# Shaping a minibinder for a Propionibacteriales anti-anti-sigma factor

A leucine stands out from one helix of this target, a nonpolar side chain with glutamates on the neighbouring turns. The target is an anti-anti-sigma factor from Propionibacteriales, possibly a single domain of it, and the binder is a helical protein of 90 residues. All structures and effects described here are predictions from a model, and none has been checked by experiment.

Target sequence: MRDVEVVDRGSHEIVVFLRGDIDDAMEHDLRAALREIALLEEINDLDRVVVDARDVTTMGRAGLCFLLNLERYGEGRFEVDLSALSRPALRALERSHWHHLPVEA

Starting binder sequence: SIEEVAEEVREEVERESREIEAIEDEEEKDRAYRRLREKLREKYAEAERILEENPGDARLHRIFREILAFMKRGLGPYLERKAAERAARQ

Predicted starting complex, target first:
């Protein structure tokens, strides 16, 4: 299973769901999701983007790039909440030496 | 109604997209996209209020996603240009 879904929750918050094997086959879908987030920011002035990755079984390079691009886009715009990562996703982030993502307590 | 909002967004996007892309002057084109964006922000706020008042209504959620799809068609080129400008500054 490979899935990315952007859901508007109202109150200037959206949730991005990542599910299953987030690998390079999803590159186009992940780029489309980032474009949708950019659209929502342009028309709604977002406060927060929550990444719900509790159902991620594998996080590959494309998934890591998506998270990095989302964090960079969100600088000065909205908060990115990464507290809902699965253990495999968290391990992938740690291996990548991605130091600007918060470490889950 | 949210159906009326969706129809208004569709019509606005269909009418404006070809006209804006035909503009030769890039600065004028950018201004036209910003005007379209402001109209669409008003429609989005209206649709979001309807959805917030009826949060469990699956039909309204589907129509709201259609509204977002129309807005992506209308503003996609503008957003691509803004992303390229940001990348060039870094």
């Amino acid at each position: 299973m490979r899935d990315v879904e952007v859901v508007d929750r109202g109150s200037h918050e959206i949730v991005v769901f990542l599910r299953g094997d987030i690998d390079d086959a999803m590159e186009h879908d992940l780029r489309a999701a980032l474009r949708e987030i950019a659209l929502l920011e342009e028309i709604n002035d977002l406060d927060r983007v929550v990444v719900d990755a509790r159902d991620v079984t594998t996080m590959g390079r494309a998934g890591l790039c998506f998270l990095l691009n989302l964090e960079r886009y969100g600088e000065g715009r909205f908060e990115v909440d990464l507290s809902a990562l699965s253990r495999p996703a968290l391990r992938a982030l740690e291996r990548s030496h991605w130091h600007h993502l918060p470490v889950e307590a | 109604s949210i159906e009326e909002v969706a129809e208004e967004v569709r019509e606005e996007v269909e009418r404006e997209s070809r006209e804006i892309e035909a503009i030769e002057d890039e600065e004028e084109k950018d201004r036209a996209y910003r005007r379209l964006r402001e109209k669409l922000r008003e429609k989005y706020a209206e649709a979001e209020r309807i959805l917030e008042e009826n949060p469990g209504d699956a039909r309204l959620h589907r129509i709201f996603r259609e509204i977002l799809a129309f807005m992506k068609r209308g503003l996609g080129p503008y957003l691509e240009r803004k992303a390229a400008e940001r990348a060039a500054r870094q």

That leucine is the target's L39. Beside it lie the nonpolar L40 and I43 and the acidic E36 and E42, with D45 in the following loop and D8 on a nearby strand. The binder meets this surface with its helices 2 and 3. Every change below is made in the binder, and each variant is compared with the working design, the best one up to that point.

## Helix 2 and the target's acidic residues

R41Y is predicted to be damaging. The binder's R41 forms a salt bridge with the target's D45, hydrogen bonds to the backbone of E42 and rests against I43. With tyrosine, the model finds no reliable placement for the binder. A neutral ring cannot pair with a carboxylate as arginine does, which may be the reason.

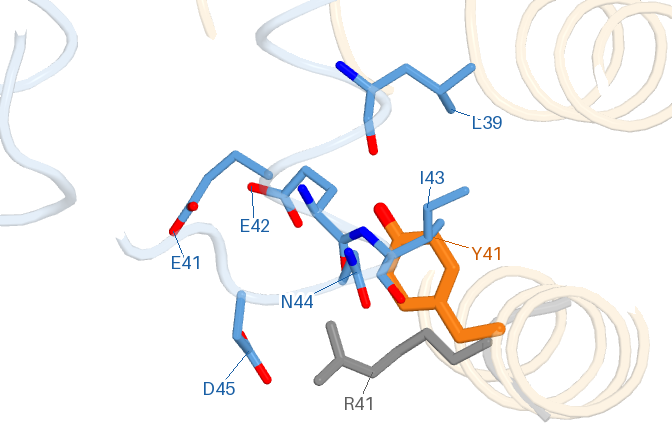
R41Y near the target's E42, I43 and D45, overlaid on the earlier pose, with the old side chain gray, the new one orange and target residues blue. These views use one predicted model apiece and draw its polar contacts as dashes; the text follows the consensus of the predictions, so the two can differ.

R37H, one turn away, is also predicted to be damaging. The binder's R37 lies against the target's E42 and makes a salt bridge to it, whereas the histidine variant has an uncertain binding mode. Histidine is shorter and mostly uncharged at neutral pH, so it probably lacks both the reach and the charge for that pairing.

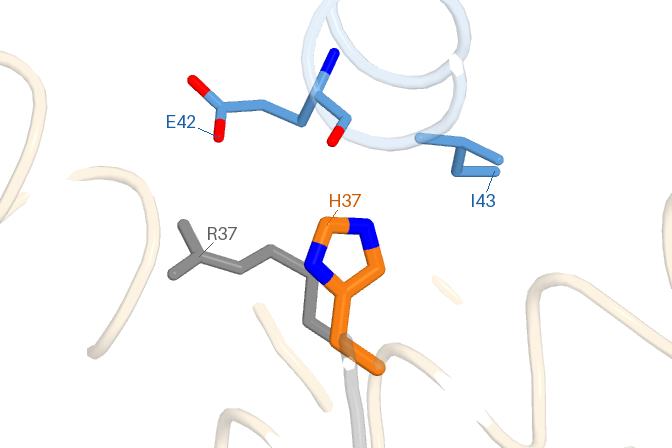
R37H with the target's E42 and I43.

For Y44T, the predicted effect is damaging. The binder's Y44 bridges two parts of the target, touching L40, I43 and N44 while hydrogen bonding to D8. Threonine retains a hydroxyl but holds it close to the backbone, likely too close to span this gap, and no dependable complex emerges.

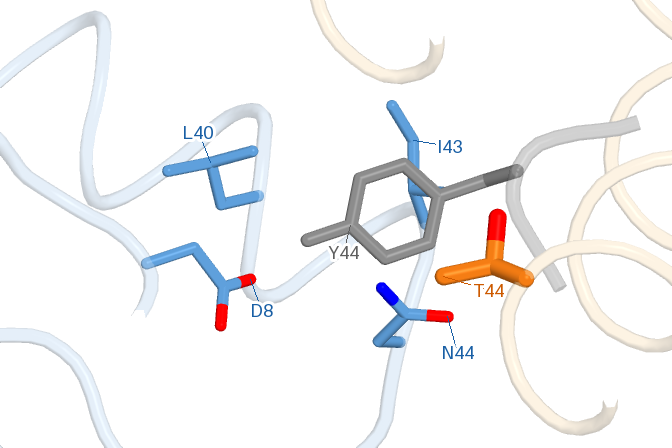
Y44T among the target's D8, L40, I43 and N44.

## Helix 3 over the target's L39

L79K is predicted to be damaging. The binder's L79 sits against the target's L39 and E42. Lysine might seem a good partner for that glutamate, yet the variant cannot be placed with confidence. A plausible reading is that a charge is unwelcome so near L39.

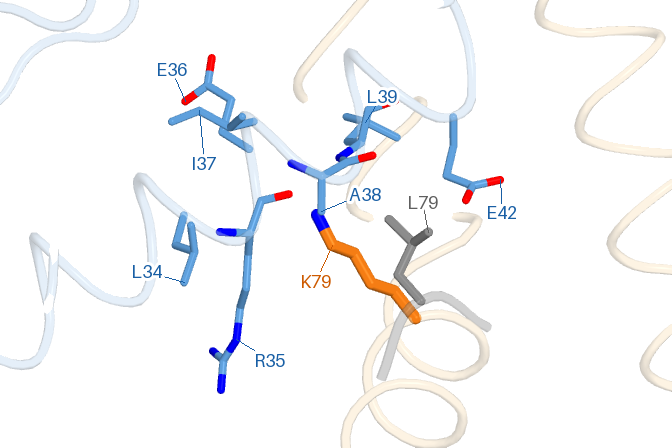
L79K overlaid on the earlier pose, near the target's A38, L39 and E42.

The conservative change L75V comes out as damaging in the prediction too. The binder's L75 also contacts the target's L39, and with valine the docking becomes uncertain. Valine is a carbon shorter and less favorable in a helix, so either reach or helix stability could be responsible.

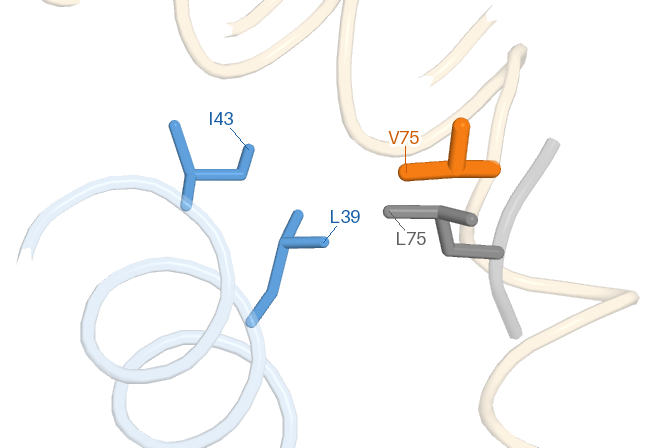
L75V beside the target's L39 and I43.

## The strand edge and the nonpolar patch

E52D is predicted to be damaging. The binder's E52, on helix 2, only grazes the target's G10 and S11, yet the aspartate variant has no trustworthy binding mode. Such faint contacts do not explain the result, though aspartate's low helix propensity might contribute.

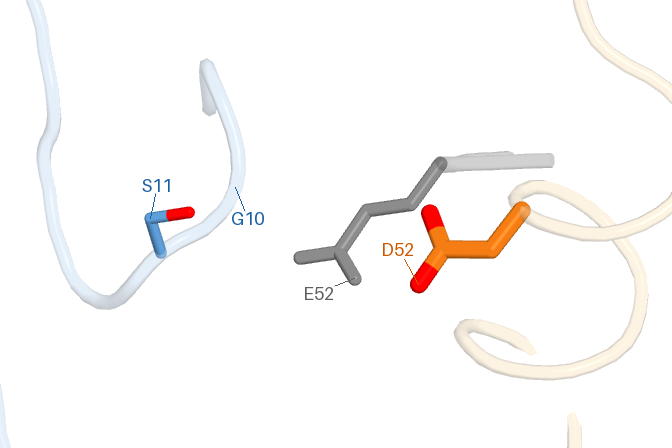
E52D near the target's G10 and S11.

With Y44M, the prediction is again a damaging effect. Methionine is long and nonpolar enough to cover some of the target's L40 and I43, but it cannot replace tyrosine's hydrogen bond to D8, and the binder's position is left unresolved. Taken with Y44T, this suggests that neither a hydroxyl nor a nonpolar chain suffices alone.

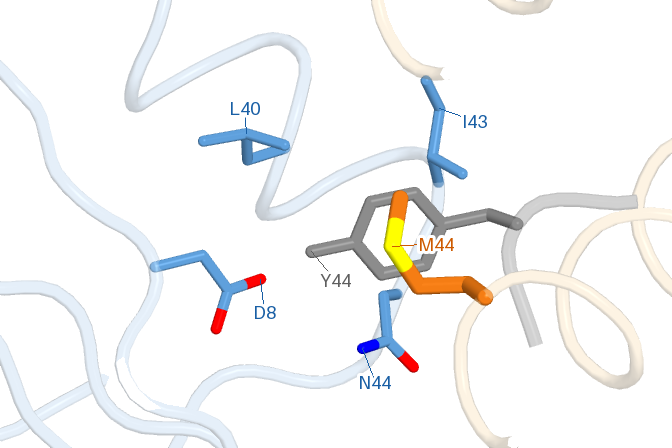
Y44M with the target's D8, L40, I43 and N44.

M71Q is predicted to be damaging. The binder's M71 is another of the helix 3 residues gathered on the target's L39, and the glutamine variant yields no convincing complex. The two side chains are similar in length, so polarity is the likelier problem: an amide gives up hydrogen bonds to water and gets none back from a leucine side chain.

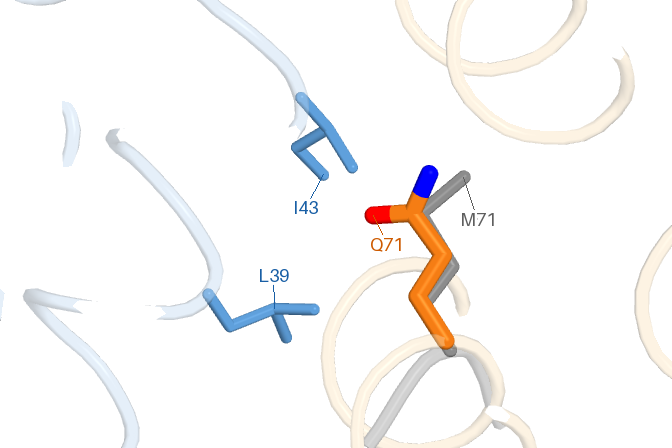
M71Q overlaid on the earlier pose, next to the target's L39 and I43.

## The target's helix face and neighbouring strand

E52R+K72L is predicted to be strongly advantageous. The binder's K72 lay against the target's E36 and L39, with a salt bridge to E36. L72 gives up that bridge and nestles against L39 and R35. R52 makes no lasting contact with the target, while the binder's R86 now leans on the target's R77.

Better nonpolar cover for L39 is an attractive explanation, but replacing a negative charge with a positive one at 52 could also help near an acidic surface. The two effects cannot be separated here. Both changes enter the working design.

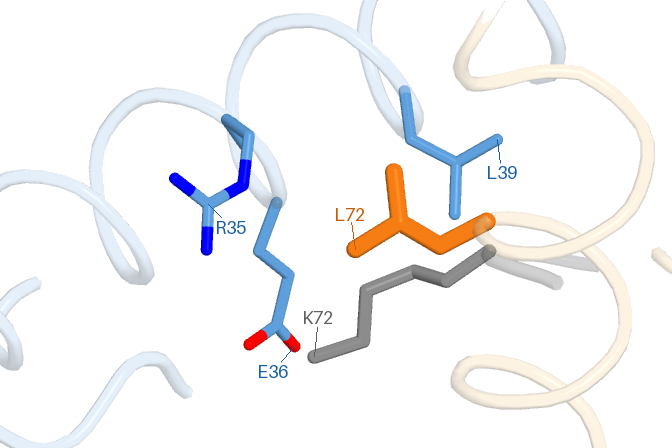
K72L with the target's R35, E36 and L39.

L79I is predicted to be advantageous. Isoleucine keeps leucine's contacts with the target's L39 and E42 and adds A38, so its earlier branch point appears to fit this part of the helix better. The gain comes despite losses elsewhere: the binder's R65 no longer hydrogen bonds to the backbone of the target's V6, L75 eases off L39, and R86 stops resting on Y73. I79 is carried forward.

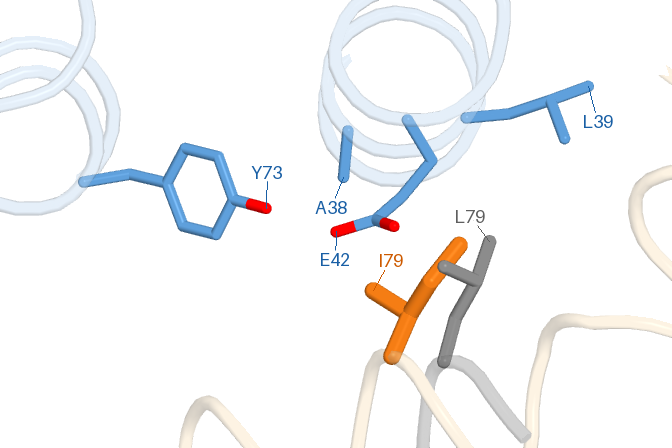
L79I with the target's A38, L39, E42 and Y73.

For E48Y, the predicted effect is advantageous. The binder's E48 only brushed the target's D8, putting like charges near each other. Y48 lies against D8 and hydrogen bonds to the backbone of D8 and G10. Relief of repulsion and a better hold on the strand probably both help, although the binder's R86 loses a hydrogen bond to the backbone of the target's Y73. Y48 joins the working design.

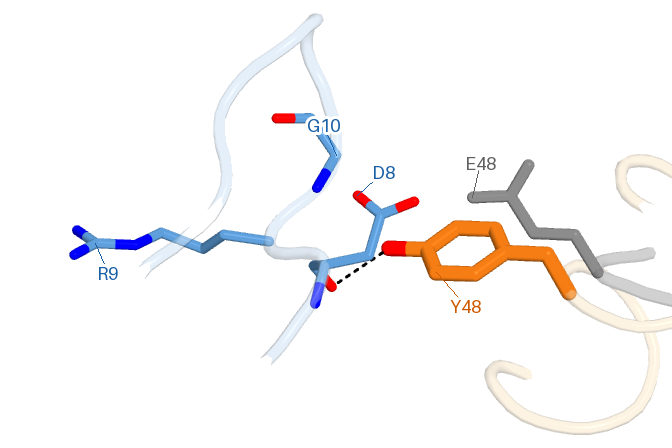
E48Y beside the target's D8, R9 and G10.

## Helix 3 between the target's E36 and E42

R65N+I79E is predicted to be severely damaging. In the working design, the binder's R65 forms a salt bridge with the target's E36, and I79 covers A38, L39 and E42. The variant has no reliable docked structure. Asparagine removes a complementary charge, while glutamate brings a negative one toward both L39 and E42. Either could account for the loss.

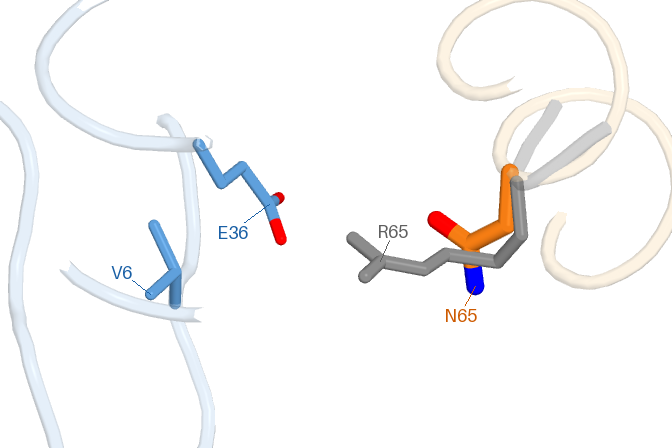
R65N overlaid on the earlier pose, with the target's V6 and E36.

L68Q+K82Q is damaging, according to the prediction. The binder's L68 rested on the target's L39, whereas Q68 only skims E36, L39 and L40. K82 formed a salt bridge with the target's E42, and Q82 keeps no persistent contact. Nonpolar packing and a charge pair weaken together, so neither change can take the blame alone.

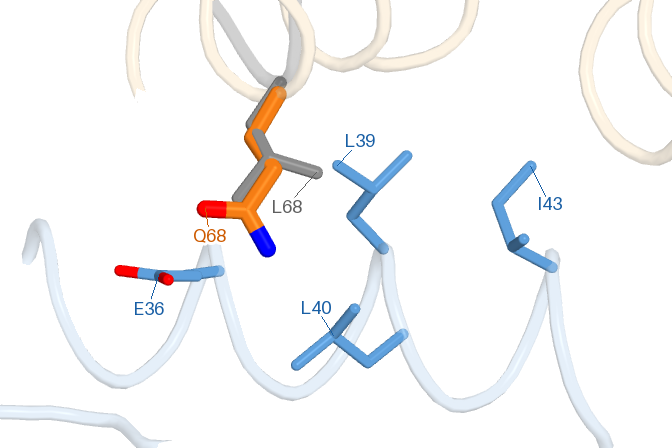
L68Q with the target's E36, L39, L40 and I43.

R65I+I79L is predicted to be severely damaging. Isoleucine at 65 cannot maintain the salt bridge to the target's E36, and leucine at 79 undoes the change that added contact with A38. The binder's placement again becomes uncertain. Since earlier designs accommodated L79, and both variants lacking R65 fare very poorly, suspicion falls on losing the arginine. No variant changes it alone, however.

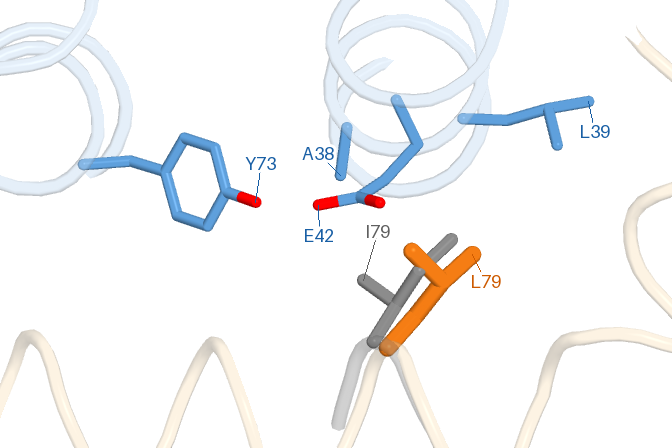
I79L overlaid on the earlier pose, with the target's A38, L39, E42 and Y73.

## Both helices, from the target's D45 to its G10

For R41N+Y48K, the predicted effect is severely damaging. The binder's N41 merely grazes the target's I43 and N44, without arginine's salt bridge to D45 or its hydrogen bond to the E42 backbone. K48 still touches D8, keeps the hydrogen bond to its backbone and adds a salt bridge, but loses the bond to G10. Elsewhere, the binder's Y78 meets the target's E42, and R86 meets G76.

The new contacts evidently do not compensate. Losing R41 is a plausible cause, consistent with R41Y, but the change at 48 may contribute.

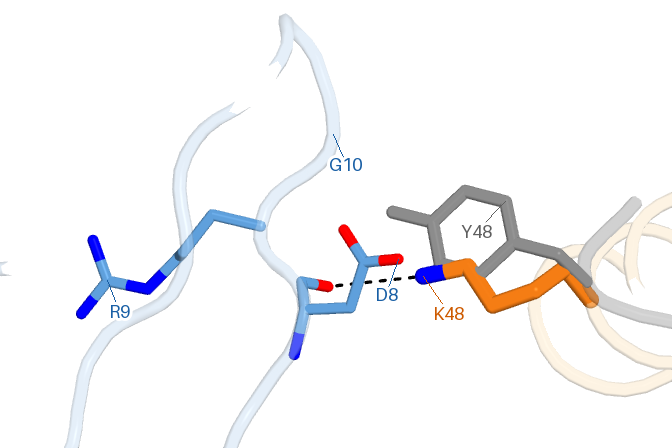
Y48K beside the target's D8, R9 and G10.

R52Q+L68M is predicted to be tolerated, with an essentially neutral effect. The binder's R52 only brushed the target's R9 and G10, and Q52 makes no consistent contact. M68 preserves leucine's contact with L39 and extends to L40. Unless opposing effects cancel, position 52 can do without arginine and position 68 accepts another large nonpolar residue. The working design stays as it is.

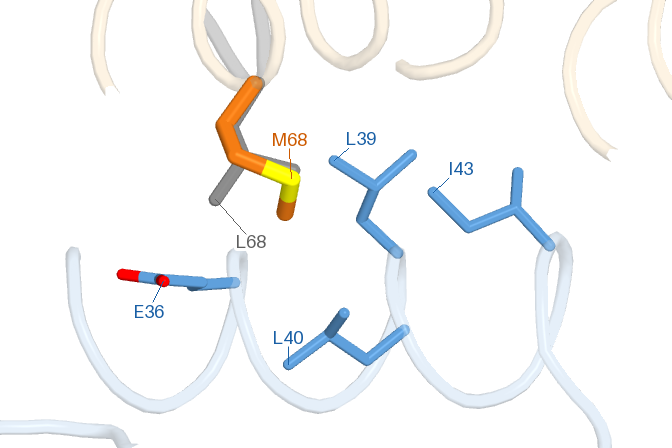
L68M with the target's E36, L39, L40 and I43.

## The resulting design

The best design carries E48Y+E52R+K72L+L79I. It is predicted to be far better than the starting binder, and its interface is modelled with confidence.

Final binder sequence: SIEEVAEEVREEVERESREIEAIEDEEEKDRAYRRLREKLREKYAEAYRILRENPGDARLHRIFREILAFMLRGLGPYIERKAAERAARQ

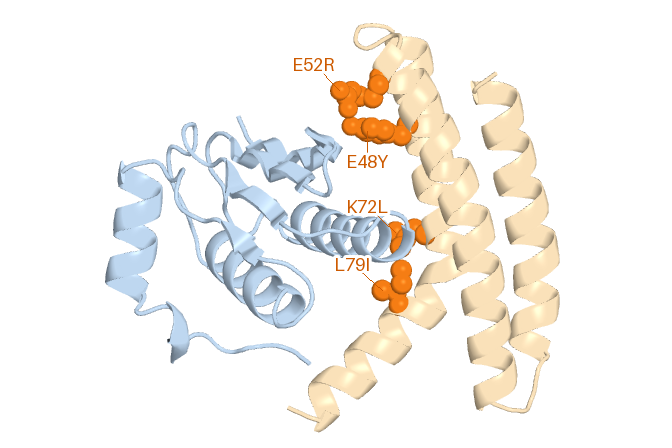
The whole final complex, with the target pale blue, the binder pale orange and side chains that differ from the start as orange spheres.

## What this target wants

The predictions favor a nonpolar cluster around the target's L39, built from the binder's L68, M71, L72, L75 and I79. Shape matters, with leucine preferred to valine at 75 and isoleucine to leucine at 79. Methionine appears acceptable at 68.

Around that cluster, they favor long, positive binder side chains: R37 and K82 for the target's E42, R41 for D45, and R65 for E36. The evidence is most direct for R37 and R41. Toward the target's strand, tyrosines at binder positions 44 and 48 combine packing with hydrogen bonds to D8 and, from 48, to G10.

The predictions argue against polar or charged replacements within the cluster, a negative charge facing the target's D8, aspartate at binder position 52, and short or neutral substitutes for the interface arginines at 37, 41 and probably 65.